Interviewer: One aspartate stands out in this site, hydrogen-bonded to the backbone of three consecutive residues of the starting nanobody. It lies in a loop of the target, a bacterial UBP-type domain-containing protein.

The target sequence is: MSDSHGTKDDNDGSGGFHAIDQSVPPSGTGCVECDRDGSWWVHLRRCAACGHIGCCDDSINRHATAHAEQTGHRIIQSFEPGEDWFWDYTEQRFVSGPRLAPPDSRPESQPVPGPAGRVPENWLEIVQSQDGPHT

The starting binder is: ELQLVESGGGLVQAGGSLTVSCAASGDISEIMYEGWSRQAPGKERELVAEINISGYTKYADTVKGRFTISRDNAKNTLYLQMNSLKPEDTAMYYCAASKGPQRYTKANHWGQGTQVTVSG

This is the structural model for those sequences.
Amino acid sequence: MSDSHGTKDDNDGSGGFHAIDQSVPPSGTGCVECDRDGSWWVHLRRCAACGHIGCCDDSINRHATAHAEQTGHRIIQSFEPGEDWFWDYTEQRFVSGPRLAPPDSRPESQPVPGPAGRVPENWLEIVQSQDGPHT
Amino acid sequence: ELQLVESGGGLVQAGGSLTVSCAASGDISEIMYEGWSRQAPGKERELVAEINISGYTKYADTVKGRFTISRDNAKNTLYLQMNSLKPEDTAMYYCAASKGPQRYTKANHWGQGTQVTVSG
Repeated sequence: MSDSHGTKDDNDGSGGFHAIDQSVPPSGTGCVECDRDGSWWVHLRRCAACGHIGCCDDSINRHATAHAEQTGHRIIQSFEPGEDWFWDYTEQRFVSGPRLAPPDSRPESQPVPGPAGRVPENWLEIVQSQDGPHT
Repeated sequence: ELQLVESGGGLVQAGGSLTVSCAASGDISEIMYEGWSRQAPGKERELVAEINISGYTKYADTVKGRFTISRDNAKNTLYLQMNSLKPEDTAMYYCAASKGPQRYTKANHWGQGTQVTVSG
């Protein structure tokens, strides 16, 4: 039988029908890509489909958005303490979502911007100097 | 369009208390973060206090224990209760709101500010 893996035959799953997987824990307590590259973040976001932790769009790198674009995973949840909102990248709005697998957030003792030791002293100036309405 | 108007500033003696308010009007839907910042003459603006839609609060170390941020959802009004005021608290106080997940970029909404002057 030929491998037609990429075909969208009549039984295909539409992209995004696995938008939220309640069973998947977060990847860790820091942005995956920032930790790999030695960079820093302002706030953290959690992919609701796969648990990827990425930095928010206030951050210089915006890894959570890049992850959503690369994977098609359209729903994130805030990974900040005291926040439980979900954001839909496709609809560009806040949405409801179920409780996800613990932990619900980074530890309160973990600073943001973070991680400790990688954040420039002038981080607020750097973030506020970003141009355009989207950035 | 969302509009923010601060009020309640004034002159107060060191050790005193003052409450500043920020009334939100217009397109108030989808506000997710609100906060206070301040700017003294010749200094950069600094974050003072923040509150999110769930009521979680954060404070700058310089005001922690003395200032309290709160929101009256029925009045769409944000408050900053300032106690044990010091001359170093003298500044123009600005409220801000964000409708998206971001809160520090240029897309934030800001009020015109209200002056707080602490004599001592």

How do they meet?

Designer: All structures and outcomes here are computed predictions, not assay measurements. With each chain numbered sequentially, that aspartate is the target's Asp58, held by the binder's CDR3 loop. CDR1 lies against target Trp85 and Phe94, CDR2 against Pro81 and Gly82, and the framework against a helix carrying Leu124. Each round is compared with the template, the best design so far.

Interviewer: What does N52L in CDR2 do?

Designer: It is predicted to strengthen binding and enters the template. Asn52 only grazes target Gly82 and Glu83, whereas leucine rests against Glu83, perhaps suiting the carbon portion of that side chain. The binder's framework gains contacts with target Asn122 and Leu124, and its Tyr56 bonds to the Pro81 backbone, although its Tyr33 loses Glu83 and its Met32 loses Trp85.

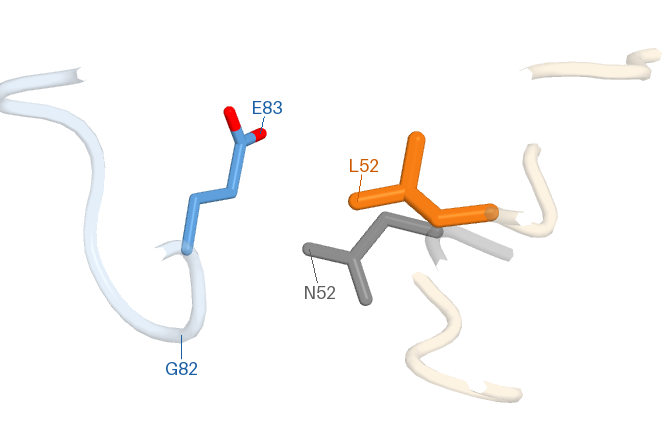
N52L beside target Gly82 and Glu83, with the old side chain gray, the new one orange and target residues blue. The close-ups each come from a single predicted structure, whose polar contacts are dashed; some don't hold up in repeat predictions, and the text doesn't count them.

Interviewer: And K106L, in CDR3?

Designer: That replacement is expected to reduce affinity greatly. Lys106 lies against target Asp131, Gly132 and His134, while the leucine variant cannot be placed reliably. A positive charge probably suits the neighborhood of Asp131.

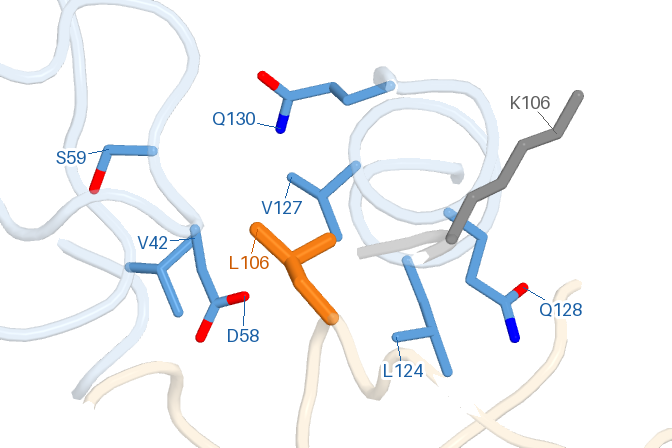
K106L laid onto the template's pose, with target residues including Val127, Gln128 and Gln130.

Interviewer: How does G100M fare in the same loop?

Designer: It is far inferior by the score. Gly100 just brushes target Phe94, and methionine leaves no dependable model of the complex. The loop may need glycine's small size or backbone freedom.

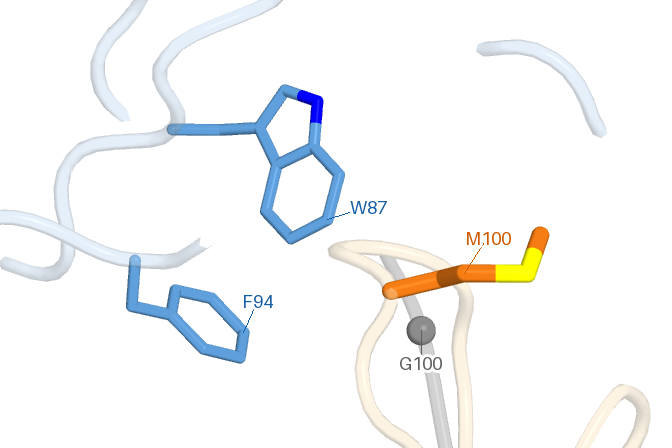
G100M with target Trp87 and Phe94.

Interviewer: What about R103K, also in CDR3?

Designer: Binding is predicted to weaken sharply. Yet lysine keeps arginine's contact with target His43, backbone bond to Asp58 and salt bridge with Glu83, so these do not explain the drop. Elsewhere, binder Glu50 comes close to the similarly charged Glu83, and binder Tyr56 loses its hydrogen bond. Arginine's broad guanidinium group may fit these acidic surroundings better.

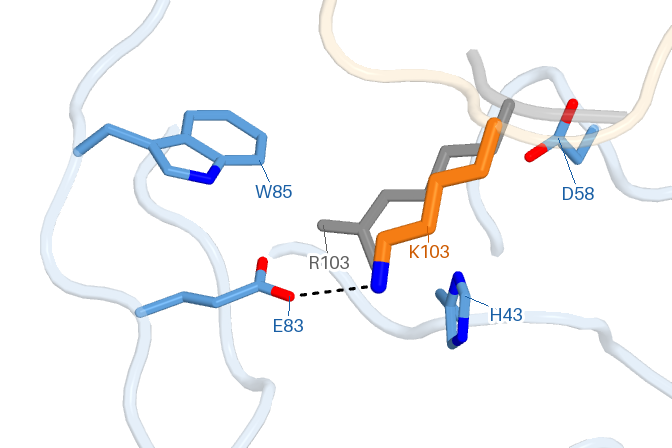
R103K among target His43, Asp58, Glu83 and Trp85.

Interviewer: And R103P?

Designer: A large reduction in affinity is expected, with no trustworthy bound arrangement. Proline has neither a charge for target Glu83 nor a backbone hydrogen to donate, and it may also distort the loop beside Asp58.

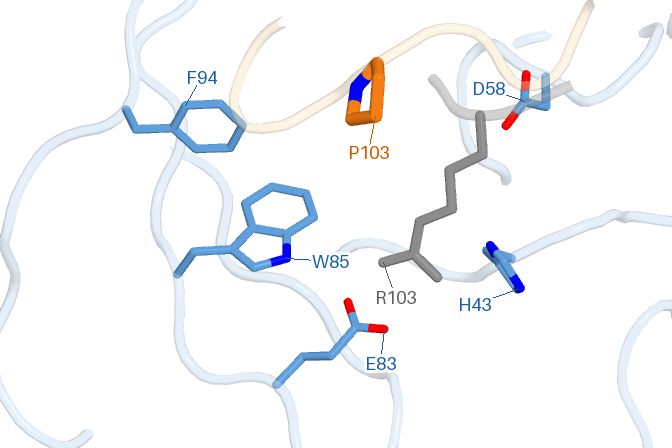
R103P laid onto the template's pose, with target residues including His43, Asp58 and Glu83.

Interviewer: What comes of K99M+Q102H in CDR3?

Designer: The pair is inferior by the score and is set aside. Position 99 skims target Phe94 with either side chain. Position 102 trades target Asp57 for Pro133, while binder Lys106 loses Gly132 and gains a backbone bond to Gln130. Leaving Asp57 could be the cost, but neither replacement is tested alone.

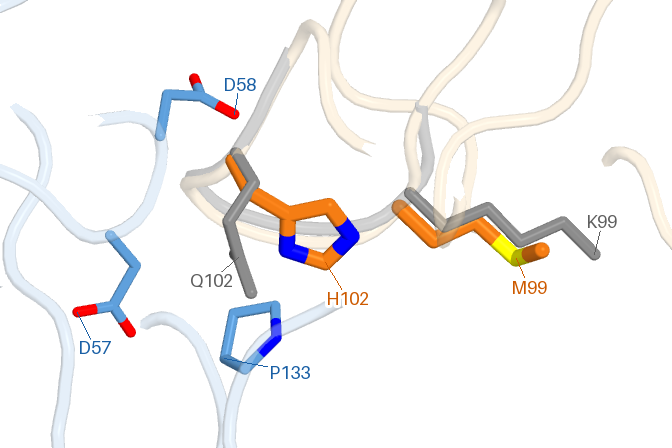
K99M+Q102H with target Asp57, Asp58 and Pro133.

Interviewer: And Y104F+A107F, further along that loop?

Designer: Together they are predicted to weaken binding severely, and the binder's placement becomes uncertain. Tyr104 nestles among target Val42, His43, Asp58, Trp123 and Leu124, while Ala107 has no lasting contact. The missing hydroxyl, the added bulk at 107, or both could be responsible.

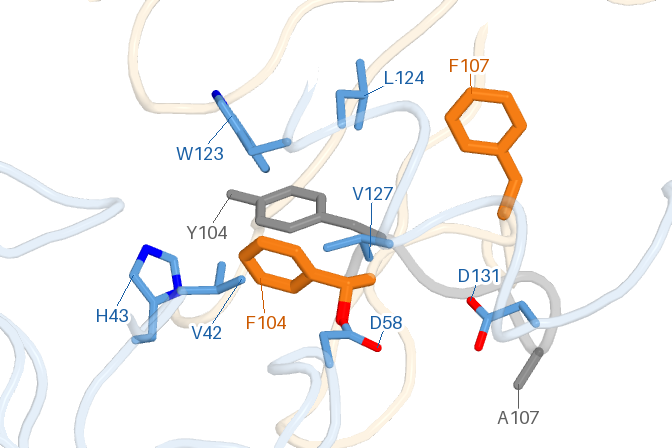
Y104F+A107F with target residues including Val42, His43, Trp123 and Asp131.

Interviewer: What does Y104R do?

Designer: It is expected to reduce affinity steeply, again without a reliable complex. Tyrosine's ring bridges target loops and the helix at Trp123 and Leu124, and a flexible, charged arginine probably suits that largely nonpolar niche poorly. The template still carries only N52L.

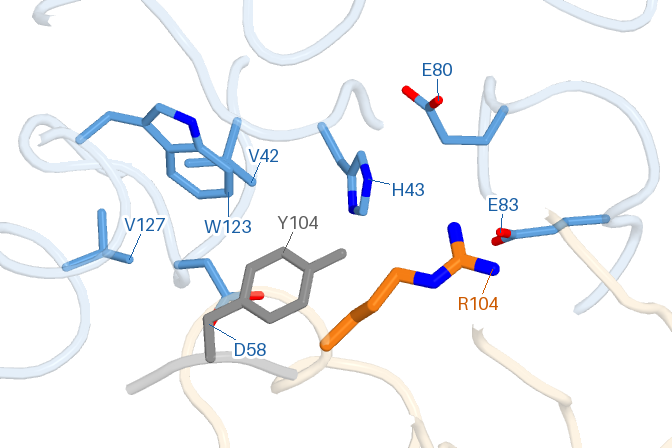
Y104R laid onto the template's pose, with target residues including Val42, His43, Asp58 and Trp123.

Interviewer: How about T105G+N108A in CDR3?

Designer: This variant is superior by the score and becomes the template. Gly105 keeps the backbone bond to target Asp58 while giving up threonine's packing there. Binder Gln102 now touches Asp58, and Tyr104 stops pressing against it. Position 108 has no steady contact before or after. Glycine might let the loop settle more comfortably, but the credit belongs to the pair.

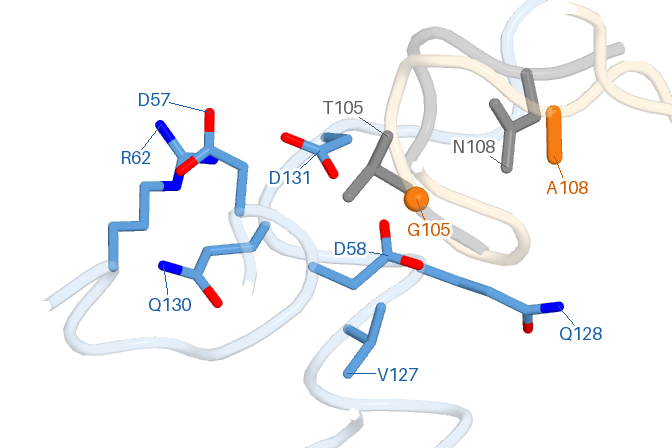
T105G+N108A with target residues including Asp57, Asp58 and Arg62.

Interviewer: What happens with M32F in CDR1?

Designer: It is expected to enhance affinity and is carried forward. Met32 reaches only target Phe94, whereas phenylalanine meets both Phe94 and Trp85, plausibly covering this aromatic patch better. Binder Gln39 gains a hydrogen bond to target Glu125, and Tyr56 regains the one to Pro81 that it loses in the previous round. Binder Pro101, however, loses its backbone bond to target Arg45.

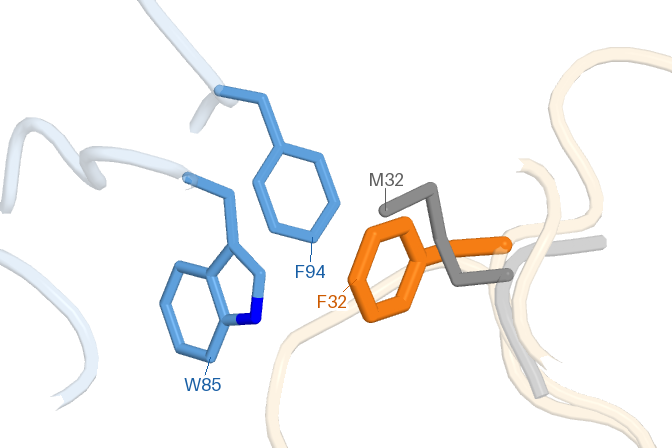
M32F against target Trp85 and Phe94.

Interviewer: And A107Q in CDR3?

Designer: Predicted binding is about unchanged, so the template keeps alanine. Ala107 hardly reaches target His134. Glutamine leans on Pro133, but binder Gln102 loses its bond to the target's Asp57 backbone, and the effects may cancel.

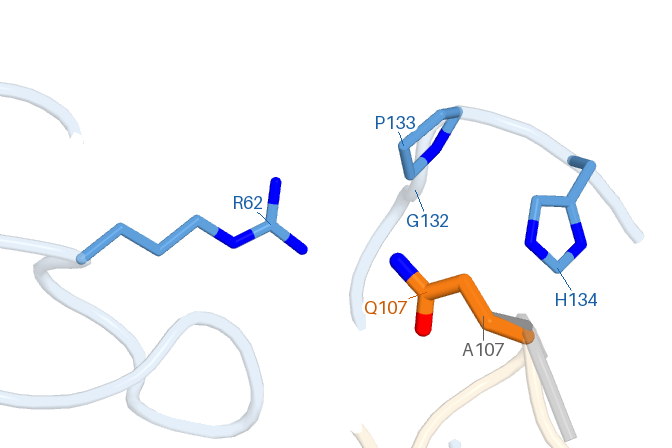
A107Q near target Arg62, Gly132, Pro133 and His134.

Interviewer: What about P101M in that loop?

Designer: It is predicted to weaken binding. Pro101 sits against target Trp85, Trp87 and Phe94. Methionine keeps these and adds Ile76 and Tyr89, but binder Tyr104 loses target Trp123. Proline's rigidity may do more for the loop than the extra reach does.

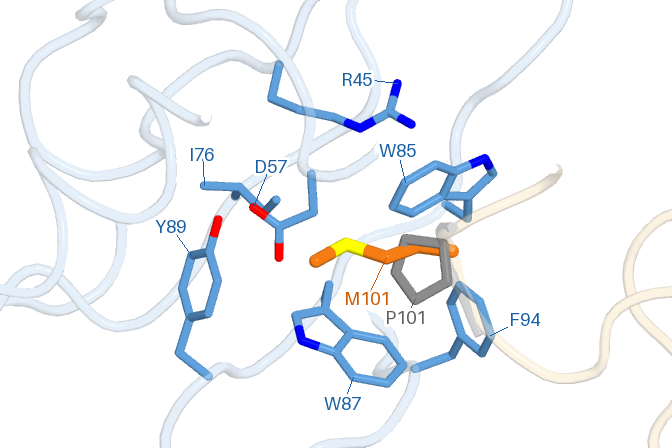
P101M with target residues including Ile76, Trp85, Trp87, Tyr89 and Phe94.

Interviewer: How does Y56V+K106R fare, spanning CDR2 and CDR3?

Designer: It is roughly level by the score, and the template stays. Valine gives up tyrosine's hydrogen bond and packing at target Pro81 and scarcely reaches Gly82. The binder's new Arg106 touches target Asp131 without lysine's salt bridge. Meanwhile, binder Lys58 gains a salt bridge with target Glu83, which may offset the losses.

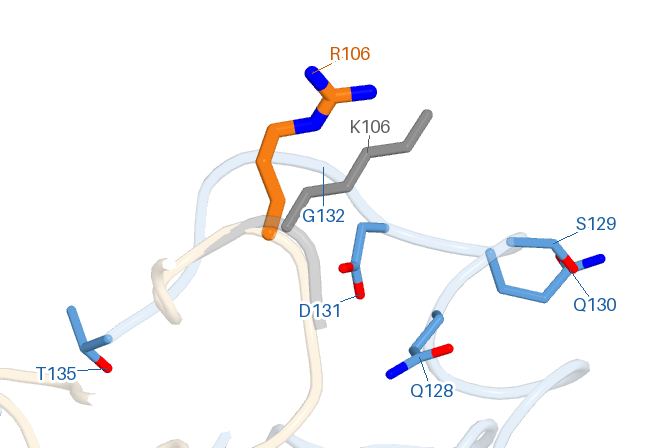
K106R with target residues including Gln130, Asp131 and Gly132.

Interviewer: And Y56P+R103L, in the same two loops?

Designer: Expected affinity is greatly reduced. Pro56 only brushes target Gly82. Leu103 retains the backbone bond to Asp58 but loses His43 and the Glu83 salt bridge, and binder Leu47 leaves the target helix. New salt bridges from binder Lys58 to target Glu80 and Glu83 do not rescue it. Earlier rounds point to losing Arg103 as the likely cause, though proline may contribute.

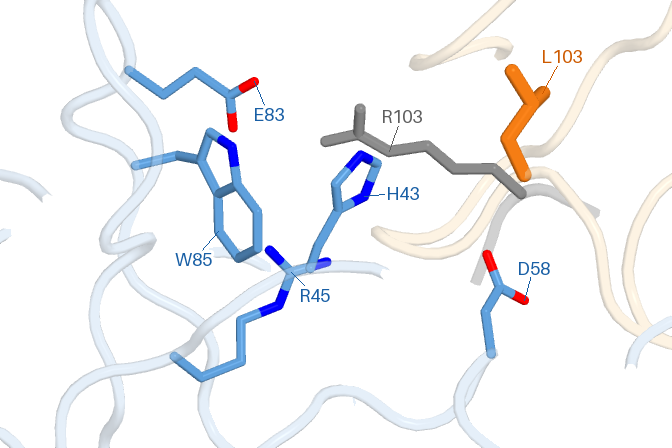
R103L among target His43, Arg45, Asp58, Glu83 and Trp85.

Interviewer: What does A107Y do in CDR3?

Designer: By the score it is far inferior. Alanine's faint contact with target His134 gives way to a complex that cannot be modelled with confidence. Since glutamine is tolerated here, the trouble may be a bulky, rigid ring, which would also fit the variant containing A107F.

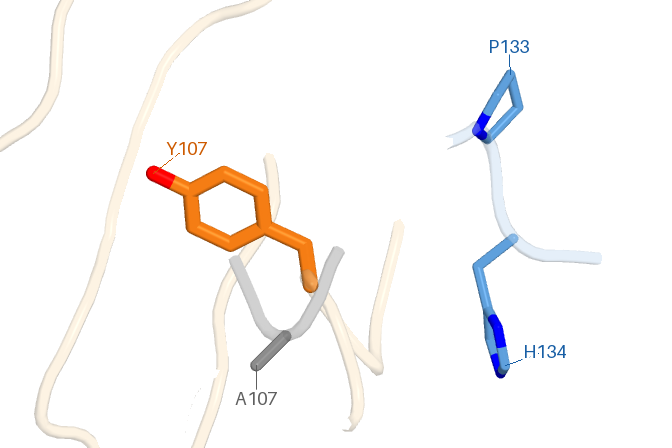
A107Y beside target Pro133 and His134.

Interviewer: Which design ranks highest overall?

Designer: The one carrying M32F+N52L+T105G+N108A, which is predicted to bind far more strongly than the start and has a confidently modelled interface.

Its sequence is: ELQLVESGGGLVQAGGSLTVSCAASGDISEIFYEGWSRQAPGKERELVAEILISGYTKYADTVKGRFTISRDNAKNTLYLQMNSLKPEDTAMYYCAASKGPQRYGKAAHWGQGTQVTVSG

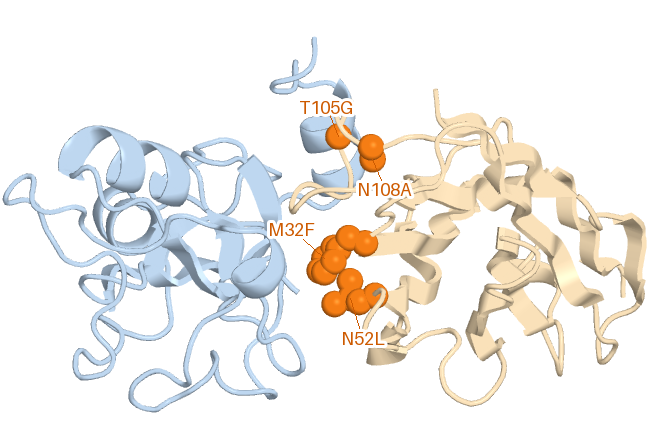
The whole final complex, with the target pale blue, the binder pale orange and the side chains that differ from the start as orange spheres.

Interviewer: So what does this target want from a binder?

Designer: The predictions favor a CDR3 whose backbone at 103 to 105 bonds to target Asp58. On that loop they favor arginine at 103 for target Glu83 and His43, tyrosine at 104 for the niche by Trp123, and a positive side chain at 106 near Asp131. They also prefer glycine at 100, proline at 101 against the target's aromatic patch, and Gly105 paired with Ala108.

Outside CDR3, they favor phenylalanine at 32 on target Trp85 and Phe94 and leucine at 52 beside Glu83, with the framework resting on the helix around Leu124. They argue against methionine at 100 or 101, arginine at 104, leucine at 106, an aromatic ring at 107, and exchanging the binder's Arg103, even for lysine.